Side-chain changes in a minibinder against a putative DnaK suppressor protein

The site on this putative DnaK suppressor protein from Pseudomonadota posed a mixed chemical problem. A helical face set isoleucines and alanines among glutamates and glutamines, while a loop region combined acidic side chains with leucine, glycine and cysteines. A binder had to accommodate charged, polar and nonpolar groups across both surfaces. All structures and binding outcomes here were estimated computationally, and none was measured.

Target sequence: MDVTVFRKLILAEIAELEGLSKSSKSGRDPVTLDQQSVGRLSRMDAMQQQSMDLAREERRQQRLIILAAALQRIEADDYGYCLGCDEPIKPARLQIDPAVTTCVSCAV

Starting binder sequence: SKDMEIIKTILDIMKPIRAEIRKTKEESGDSPEGKKLIAELIKIRMILLPILEAFQRYAARRRAKESGGGEEENQ

Backbone model:
């Protein structure tokens, strides 16, 4: 399998996600009492927003780890096989998500 | 990174299991002994998948907290 297209797609998504992680960093800063001098409800809203931003970053980091693992499989000459059934994953499925590890039959 | 070394180790364990499944199918896939070995190897691989997924979630959670958490403010 020619992996050149899939490597490029993976690297592009990594770069995009790393950029989003940097630009959203301030939303993950801890909430402080000095910054929340208004009532308790305003402080609770700020803490809820921080929690949502942290959850968003967790999903980005998980995707980045999965993409890096796909690059590891490319480098090991082990890319494009279903981890569940060991059959080749269809190229069309890899074009949609180059980090997918299962064929349609093994995916839930 | 250390996270990626751990993930690589898990993937490296899965790779020879895949190779043995393919070899057994080719050499003795029709025999009762071959079919039993293939089933056992698939069971082992299916145990390793949730371990990989759990570690990836753990690593993602830790990285998210470190990149936006109080540790950066303490430096």
């Amino acid at each position: 399998m020619d992996v050149t297209v899939f490597r490029k797609l993976i690297l592009a998504e990594i770069a995009e996600l790393e950029g989003l992680s940097k630009s959203s960093k301030s939303g993950r800063d801890p909430v402080t009492l000095d910054q929340q001098s208004v009532g308790r409800l305003s402080r609770m809203d700020a803490m809820q927003q921080q929690s949502m931003d942290l959850a968003r970053e967790e999903r980005r980091q998980q995707r980045l780890i999965i993409l890096a693992a796909a690059l590891q499989r490319i480098e090991a000459d082990d890319y494009g096989y279903c981890l569940g059934c060991d059959e080749p994953i269809k190229p069309a499925r890899l074009q949609i998500d180059p980090a997918v590890t299962t064929c349609v039959s093994c995916a839930v | 990174s250390k996270d990626m070394e751990i993930i690589k180790t898990i993937l490296d364990i899965m790779k020879p299991i895949r190779a043995e499944i393919r070899k057994t199918k080719e050499e003795s896939g029709d025999s009762p002994e071959g079919k039993k070995l293939i089933a056992e190897l698939i069971k082992i691989r299916m145990i390793l998948l949730p371990i990989l997924e759990a570690f990836q979630r753990y690593a993602a959670r830790r990285r998210a907290k470190e990149s936006g958490g109080g540790e950066e403010e303490n430096q």

In the starting complex, helix 1 of the 75-residue binder directed basic side chains toward target D78 and D86. Helix 2 reached target L83 and D86 and ran along the target helix from E57 to I65. Each variant was made from, and compared with, the best design so far, called the reference. All mutations were in the binder.

When E72D+N74D was engineered into the starting binder, it was predicted to be an essentially unchanged partner and was not retained. Both positions lay in the binder's C-terminal loop and lacked persistent target contacts before and after. Elsewhere, binder R18 gained packing against target L83, while binder K8 lost its contact with target Q72.

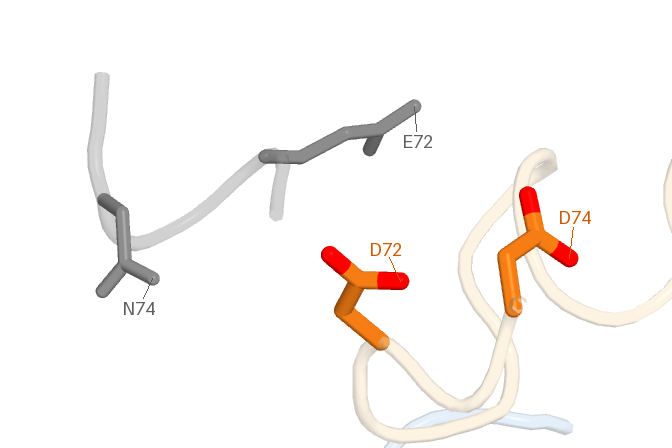
E72D+N74D, with the old binder overlaid on the new pose, old side chains in gray and new ones in orange; target residues, blue in close-ups, were too distant to draw. Each close-up shows one of several predicted models, with close polar atoms joined by dashes; some don't hold up in repeat predictions, and the text doesn't count them.

With R57Y in place, the binder was predicted to fall far short of the reference. R57, in helix 2, had only grazed target E58 and Q62, and the tyrosine variant could not be placed reliably on the target. Lost positive charge or a poorly fitting ring may have been responsible, but the contacts could not establish either.

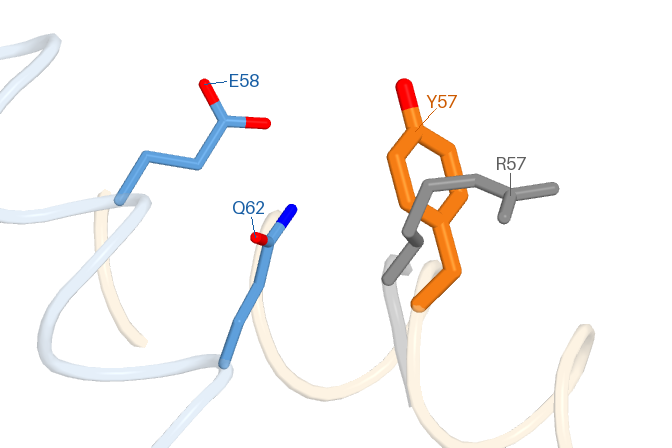
R57Y, shown with target E58 and Q62.

Modelling of R63G indicated impaired binding. The helix 2 arginine had rested against target Q61 and I65, whereas glycine scarcely reached Q61. New contacts from binder M4 to target I65 and from binder S67 to target E57 evidently did not compensate. Glycine probably removed useful packing surface and may also have loosened the helix.

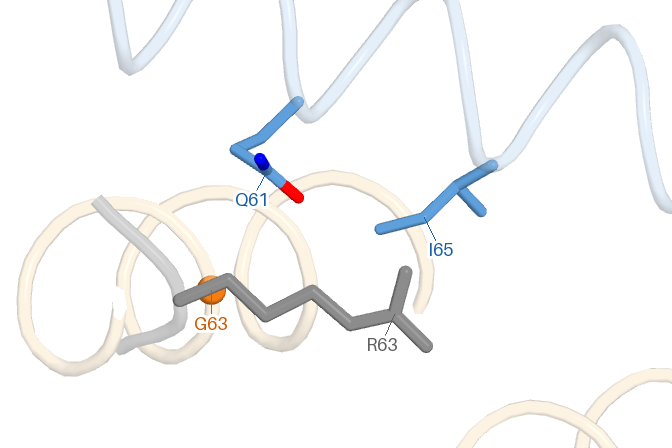
R63G, shown with target Q61 and I65.

Where R18K+R45K was made, predicted affinity was roughly preserved, and the reference stood. In helix 1, K18 kept the salt bridge to target D78 but lost the bridge to D86 and the packing against Y81. In helix 2, K45 retained the hydrogen bond to the target L83 backbone and the salt bridge to D86, though not the packing against L83. Keeping both positive charges appeared sufficient despite the sparser contacts.

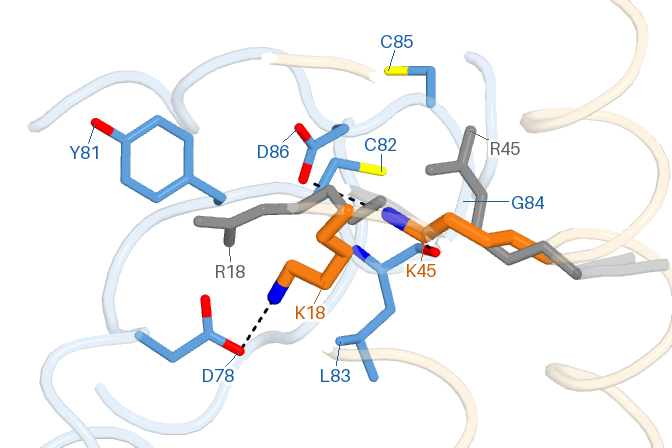
R18K+R45K, shown with target D78, Y81, L83, D86 and neighboring residues.

The computed effect of R61K on binding was about neutral, and the mutation was not kept. Lysine lay against target E58 from helix 2, as arginine had, suggesting that either long, basic side chain suited this acidic neighbor.

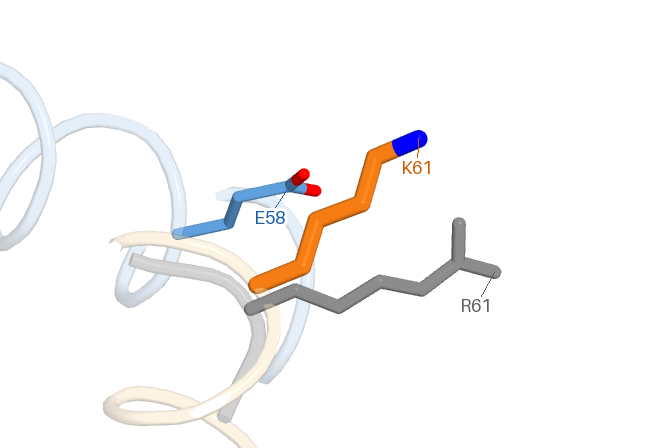
R61K, shown with target E58.

When A60L was introduced, the binder was predicted to be a far looser partner. A60, in helix 2, had nestled against target Q61 and Q62, and the leucine variant yielded no dependable binding arrangement. The helices probably approached too closely here to admit a larger side chain.

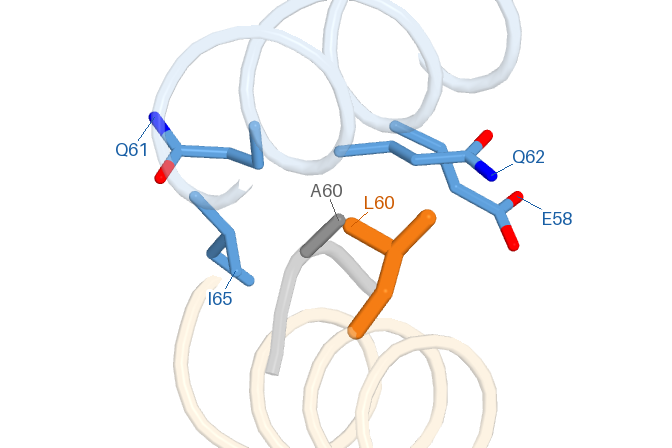
A60L, shown with target E58, Q61, Q62 and I65.

With R18Y+G70M in place, the modelled binder underperformed the reference. Y18 still contacted target D78, Y81 and D86 but could not form arginine's salt bridges, and nearby binder K15 lost its contacts with target A76 and D78. Binder loop position 70 had no lasting contact as glycine or methionine. Loss of charge opposite the acidic loop was the likelier cause, although neither mutation was tested alone.

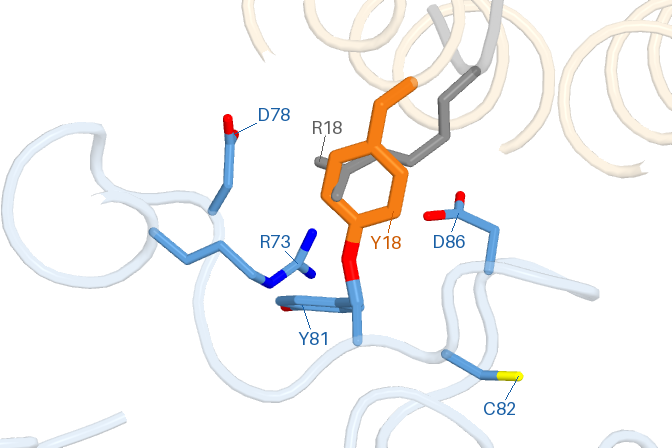
R18Y, shown with target R73, D78, Y81, C82 and D86.

The prediction for I7F was impaired binding. I7, in helix 1, had lightly brushed target I65, A69 and Q72. Phenylalanine settled against target I65, but the backbone hydrogen bond between binder M4 and target Q72 disappeared. The larger ring may have gained its contact at the expense of the fit nearby.

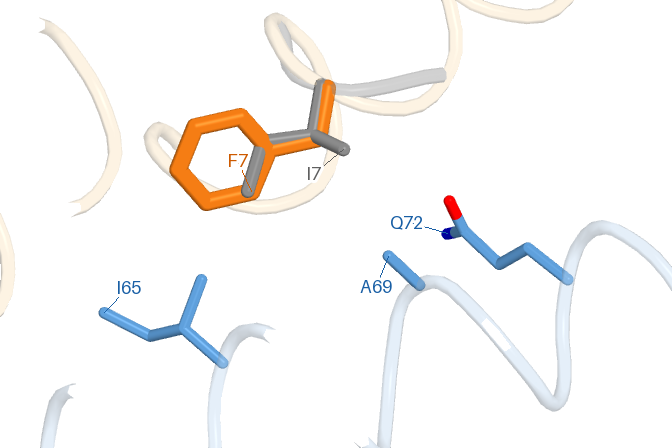
I7F, shown with target I65, A69 and Q72.

Where E26A was made, computed affinity stayed about the same, leaving the reference unchanged. Neither residue at this helix 1 position engaged the target consistently. The salt bridge from binder R45 to target D86 was lost without evident cost, suggesting that it was dispensable.

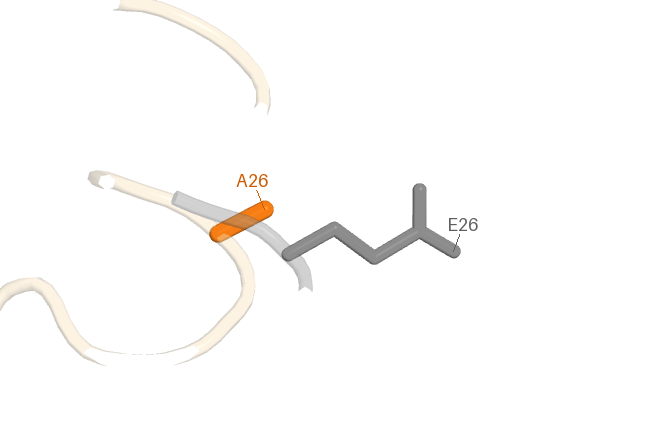
E26A, with no target residue near enough to draw.

The predicted effect of M4D on binding was strongly negative. M4, near the start of helix 1, had packed against target A68 and made a backbone hydrogen bond to Q72. With aspartate, no reliable complex emerged. Replacing a flexible nonpolar side chain with a short charged one plausibly removed support that this arrangement needed.

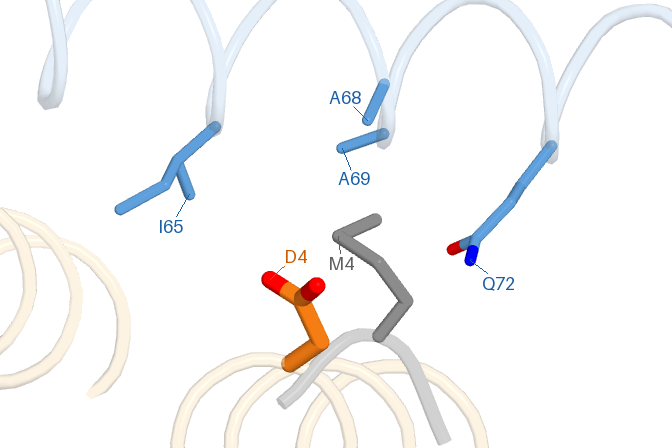
M4D, shown with target I65, A68, A69 and Q72.

When M4D+I42R was engineered into the binder, it was predicted to be a far tighter partner, and this variant became the reference. I42, in helix 2, had made no regular target contact, whereas R42 formed a hydrogen bond to the target C85 backbone and a salt bridge to D86. The binder shifted, leaving D4 without a stable contact and bringing binder I7 against target Q72 and binder L11 against target Q72 and A76. Because M4D alone had fared so poorly, the gain pointed to I42R, probably through its long, basic side chain reaching the acidic loop. Whether D4 helped in this setting remained unknown.

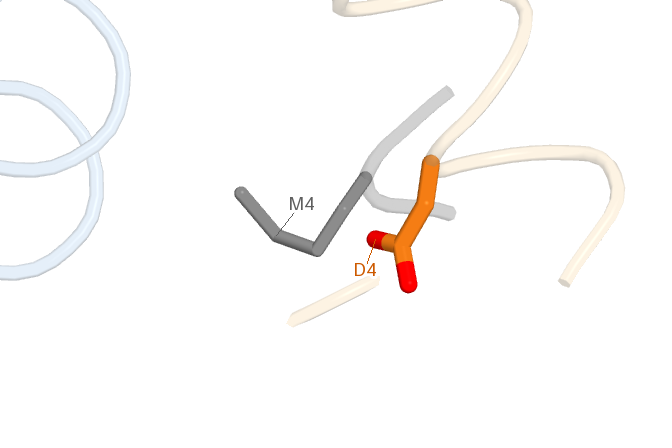
M4D, with the old binder overlaid on the new pose and no target residue near enough to draw.

With I17V in place, the binder was predicted to underperform the new reference by a wide margin. Neither residue at this helix 1 position maintained contact with the target, but adjacent R18 lost its hydrogen bond to the target C82 backbone and its packing against D86. The smaller valine may have disturbed packing within the binder, although the contacts did not explain the size of the decline.

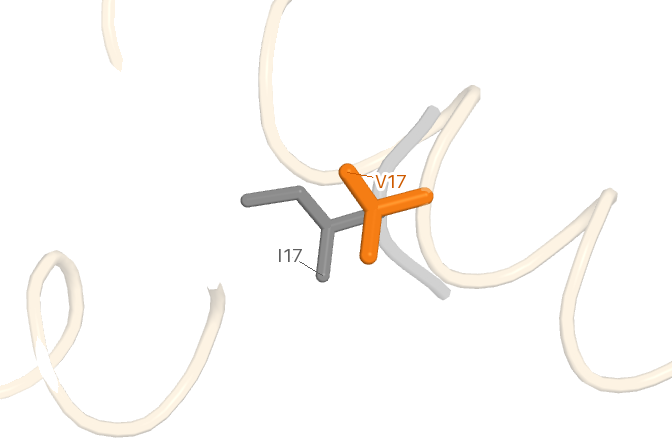
I17V, with no target residue near enough to draw.

Modelling of A59V indicated severely impaired binding. A59, in helix 2, had no sustained target contact, while valine met target I65 in a shifted complex. Binder I7 left target Q72, and binder L11 exchanged target A76 for A69. The added bulk may have displaced the binder from a better overall fit.

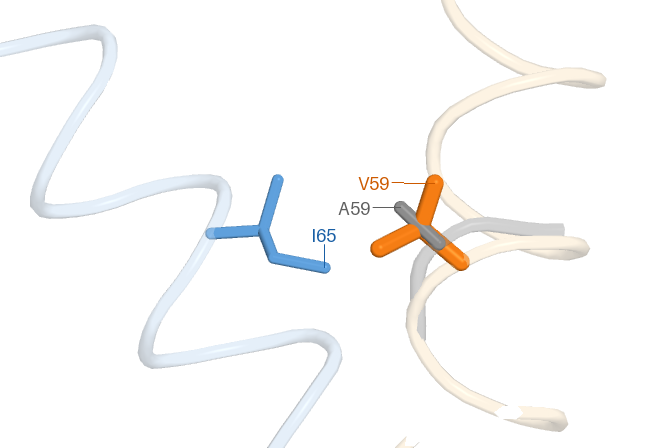
A59V, shown with target I65 and the old binder overlaid on the new pose.

Where E26A+Q56M was made, predicted affinity slipped. In the reference, Q56 of helix 2 lay against target A69 and hydrogen-bonded to Q72. Methionine contacted target I65 instead, and the binder moved, rearranging its helix 1 contacts. Binder position 26 remained away from the interface, and E26A had been neutral in the starting design, so Q56M was the more likely cause.

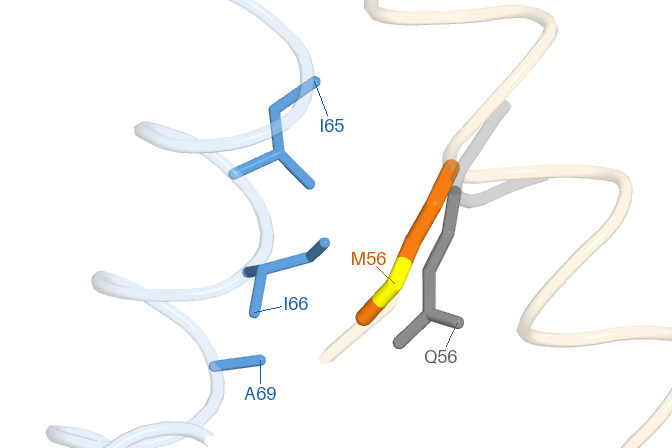
Q56M, shown with target I65, I66 and A69 and the old binder overlaid on the new pose.

The computed effect of I7T+Q56W was approximately neutral, and the pair was not carried forward. As the binder shifted, its position 7 traded target Q72 for A69. W56 lacked glutamine's hydrogen bond to target Q72 but spread across I65, I66, A69 and T101. This broad packing may have repaid the loss where methionine's had not, although the contribution of I7T could not be separated.

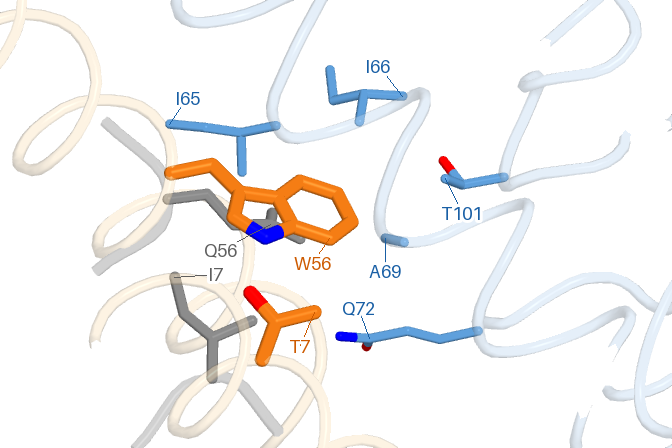
I7T+Q56W, shown with target I65, I66, A69, Q72 and T101 and the old binder overlaid on the new pose.

When R45A was introduced, the binder was predicted to be a tighter partner and became the reference, retaining M4D+I42R. R45 had packed against target L83, hydrogen-bonded to its backbone and formed a salt bridge to D86. Alanine gave these up and sat against target G84. The binder shifted so that its L11 and M14 met target L83, while its D4 gained a backbone hydrogen bond to target Q72. With other basic residues available near the acidic loop, the small side chain probably allowed better nonpolar packing around the target leucine.

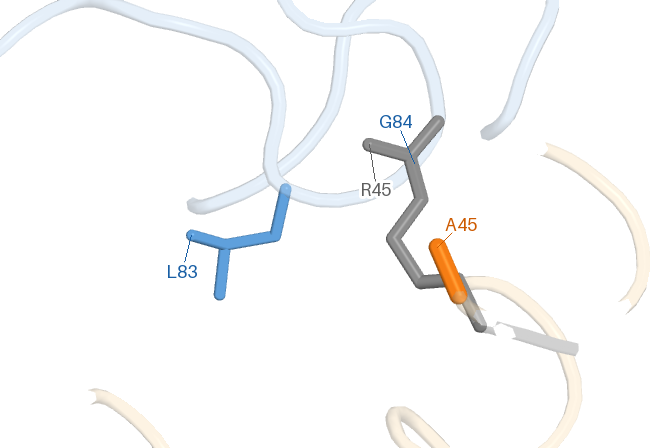
R45A, shown with target L83 and G84 and the old binder overlaid on the new pose.

With R57K+A60Q in place, the modelled binder fell far below this reference. K57 lost arginine's marginal contact with target Q62. Q60 kept contact with target Q61 and Q62 and also reached E58, but binder R61 and A64 both lost their packing against that glutamate. Crowding at binder position 60 would agree with the A60L result, although R57K could also have contributed, since R57Y had been damaging too.

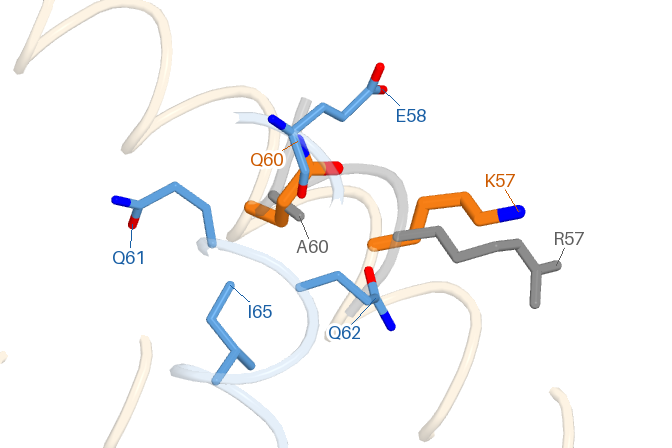
R57K+A60Q, shown with target E58, Q61, Q62 and I65.

The best design overall carried M4D+I42R+R45A. It was predicted to bind far better than the starting binder, and its interface was modelled with confidence.

Final binder sequence: SKDDEIIKTILDIMKPIRAEIRKTKEESGDSPEGKKLIAELRKIAMILLPILEAFQRYAARRRAKESGGGEEENQ

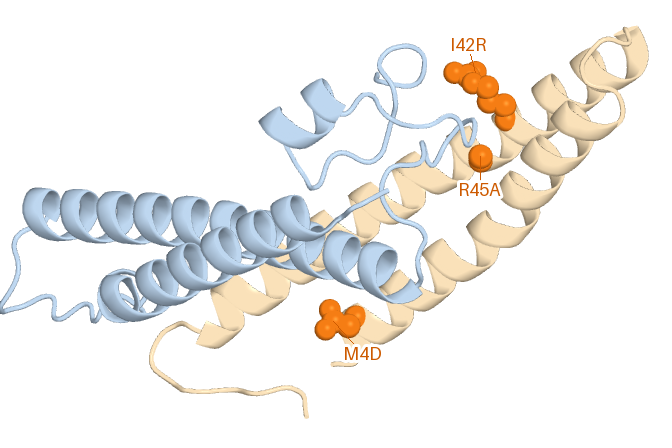
The final complex, with the target in pale blue, the binder in pale orange and the side chains changed by M4D+I42R+R45A as orange spheres.

Taken together, the predictions favored long, basic side chains facing the target's acidic loop. In the final complex, binder R18 formed salt bridges to target D78 and D86, binder R22 to target D86, and binder K25 to target E87. Arginine at binder position 42 accompanied the largest predicted gain, although it was not among the final persistent contacts. Around target L83, G84 and C85, the models favored nonpolar packing, supplied by binder L11, M14, I21 and L49 and by a small residue at position 45 once R42 was present.

Along the target helix, the predictions favored alanine at binder positions 59 and 60, arginine at 57 and 63, and either arginine or lysine at 61. Binder position 56 accommodated glutamine, or tryptophan alongside T7. The binder changes they disfavored were added bulk at 7, 59 or 60, glycine at 63, shortening of I17 and aspartate at 4 without R42, and probably also methionine at 56 and loss of the positive charge at 18.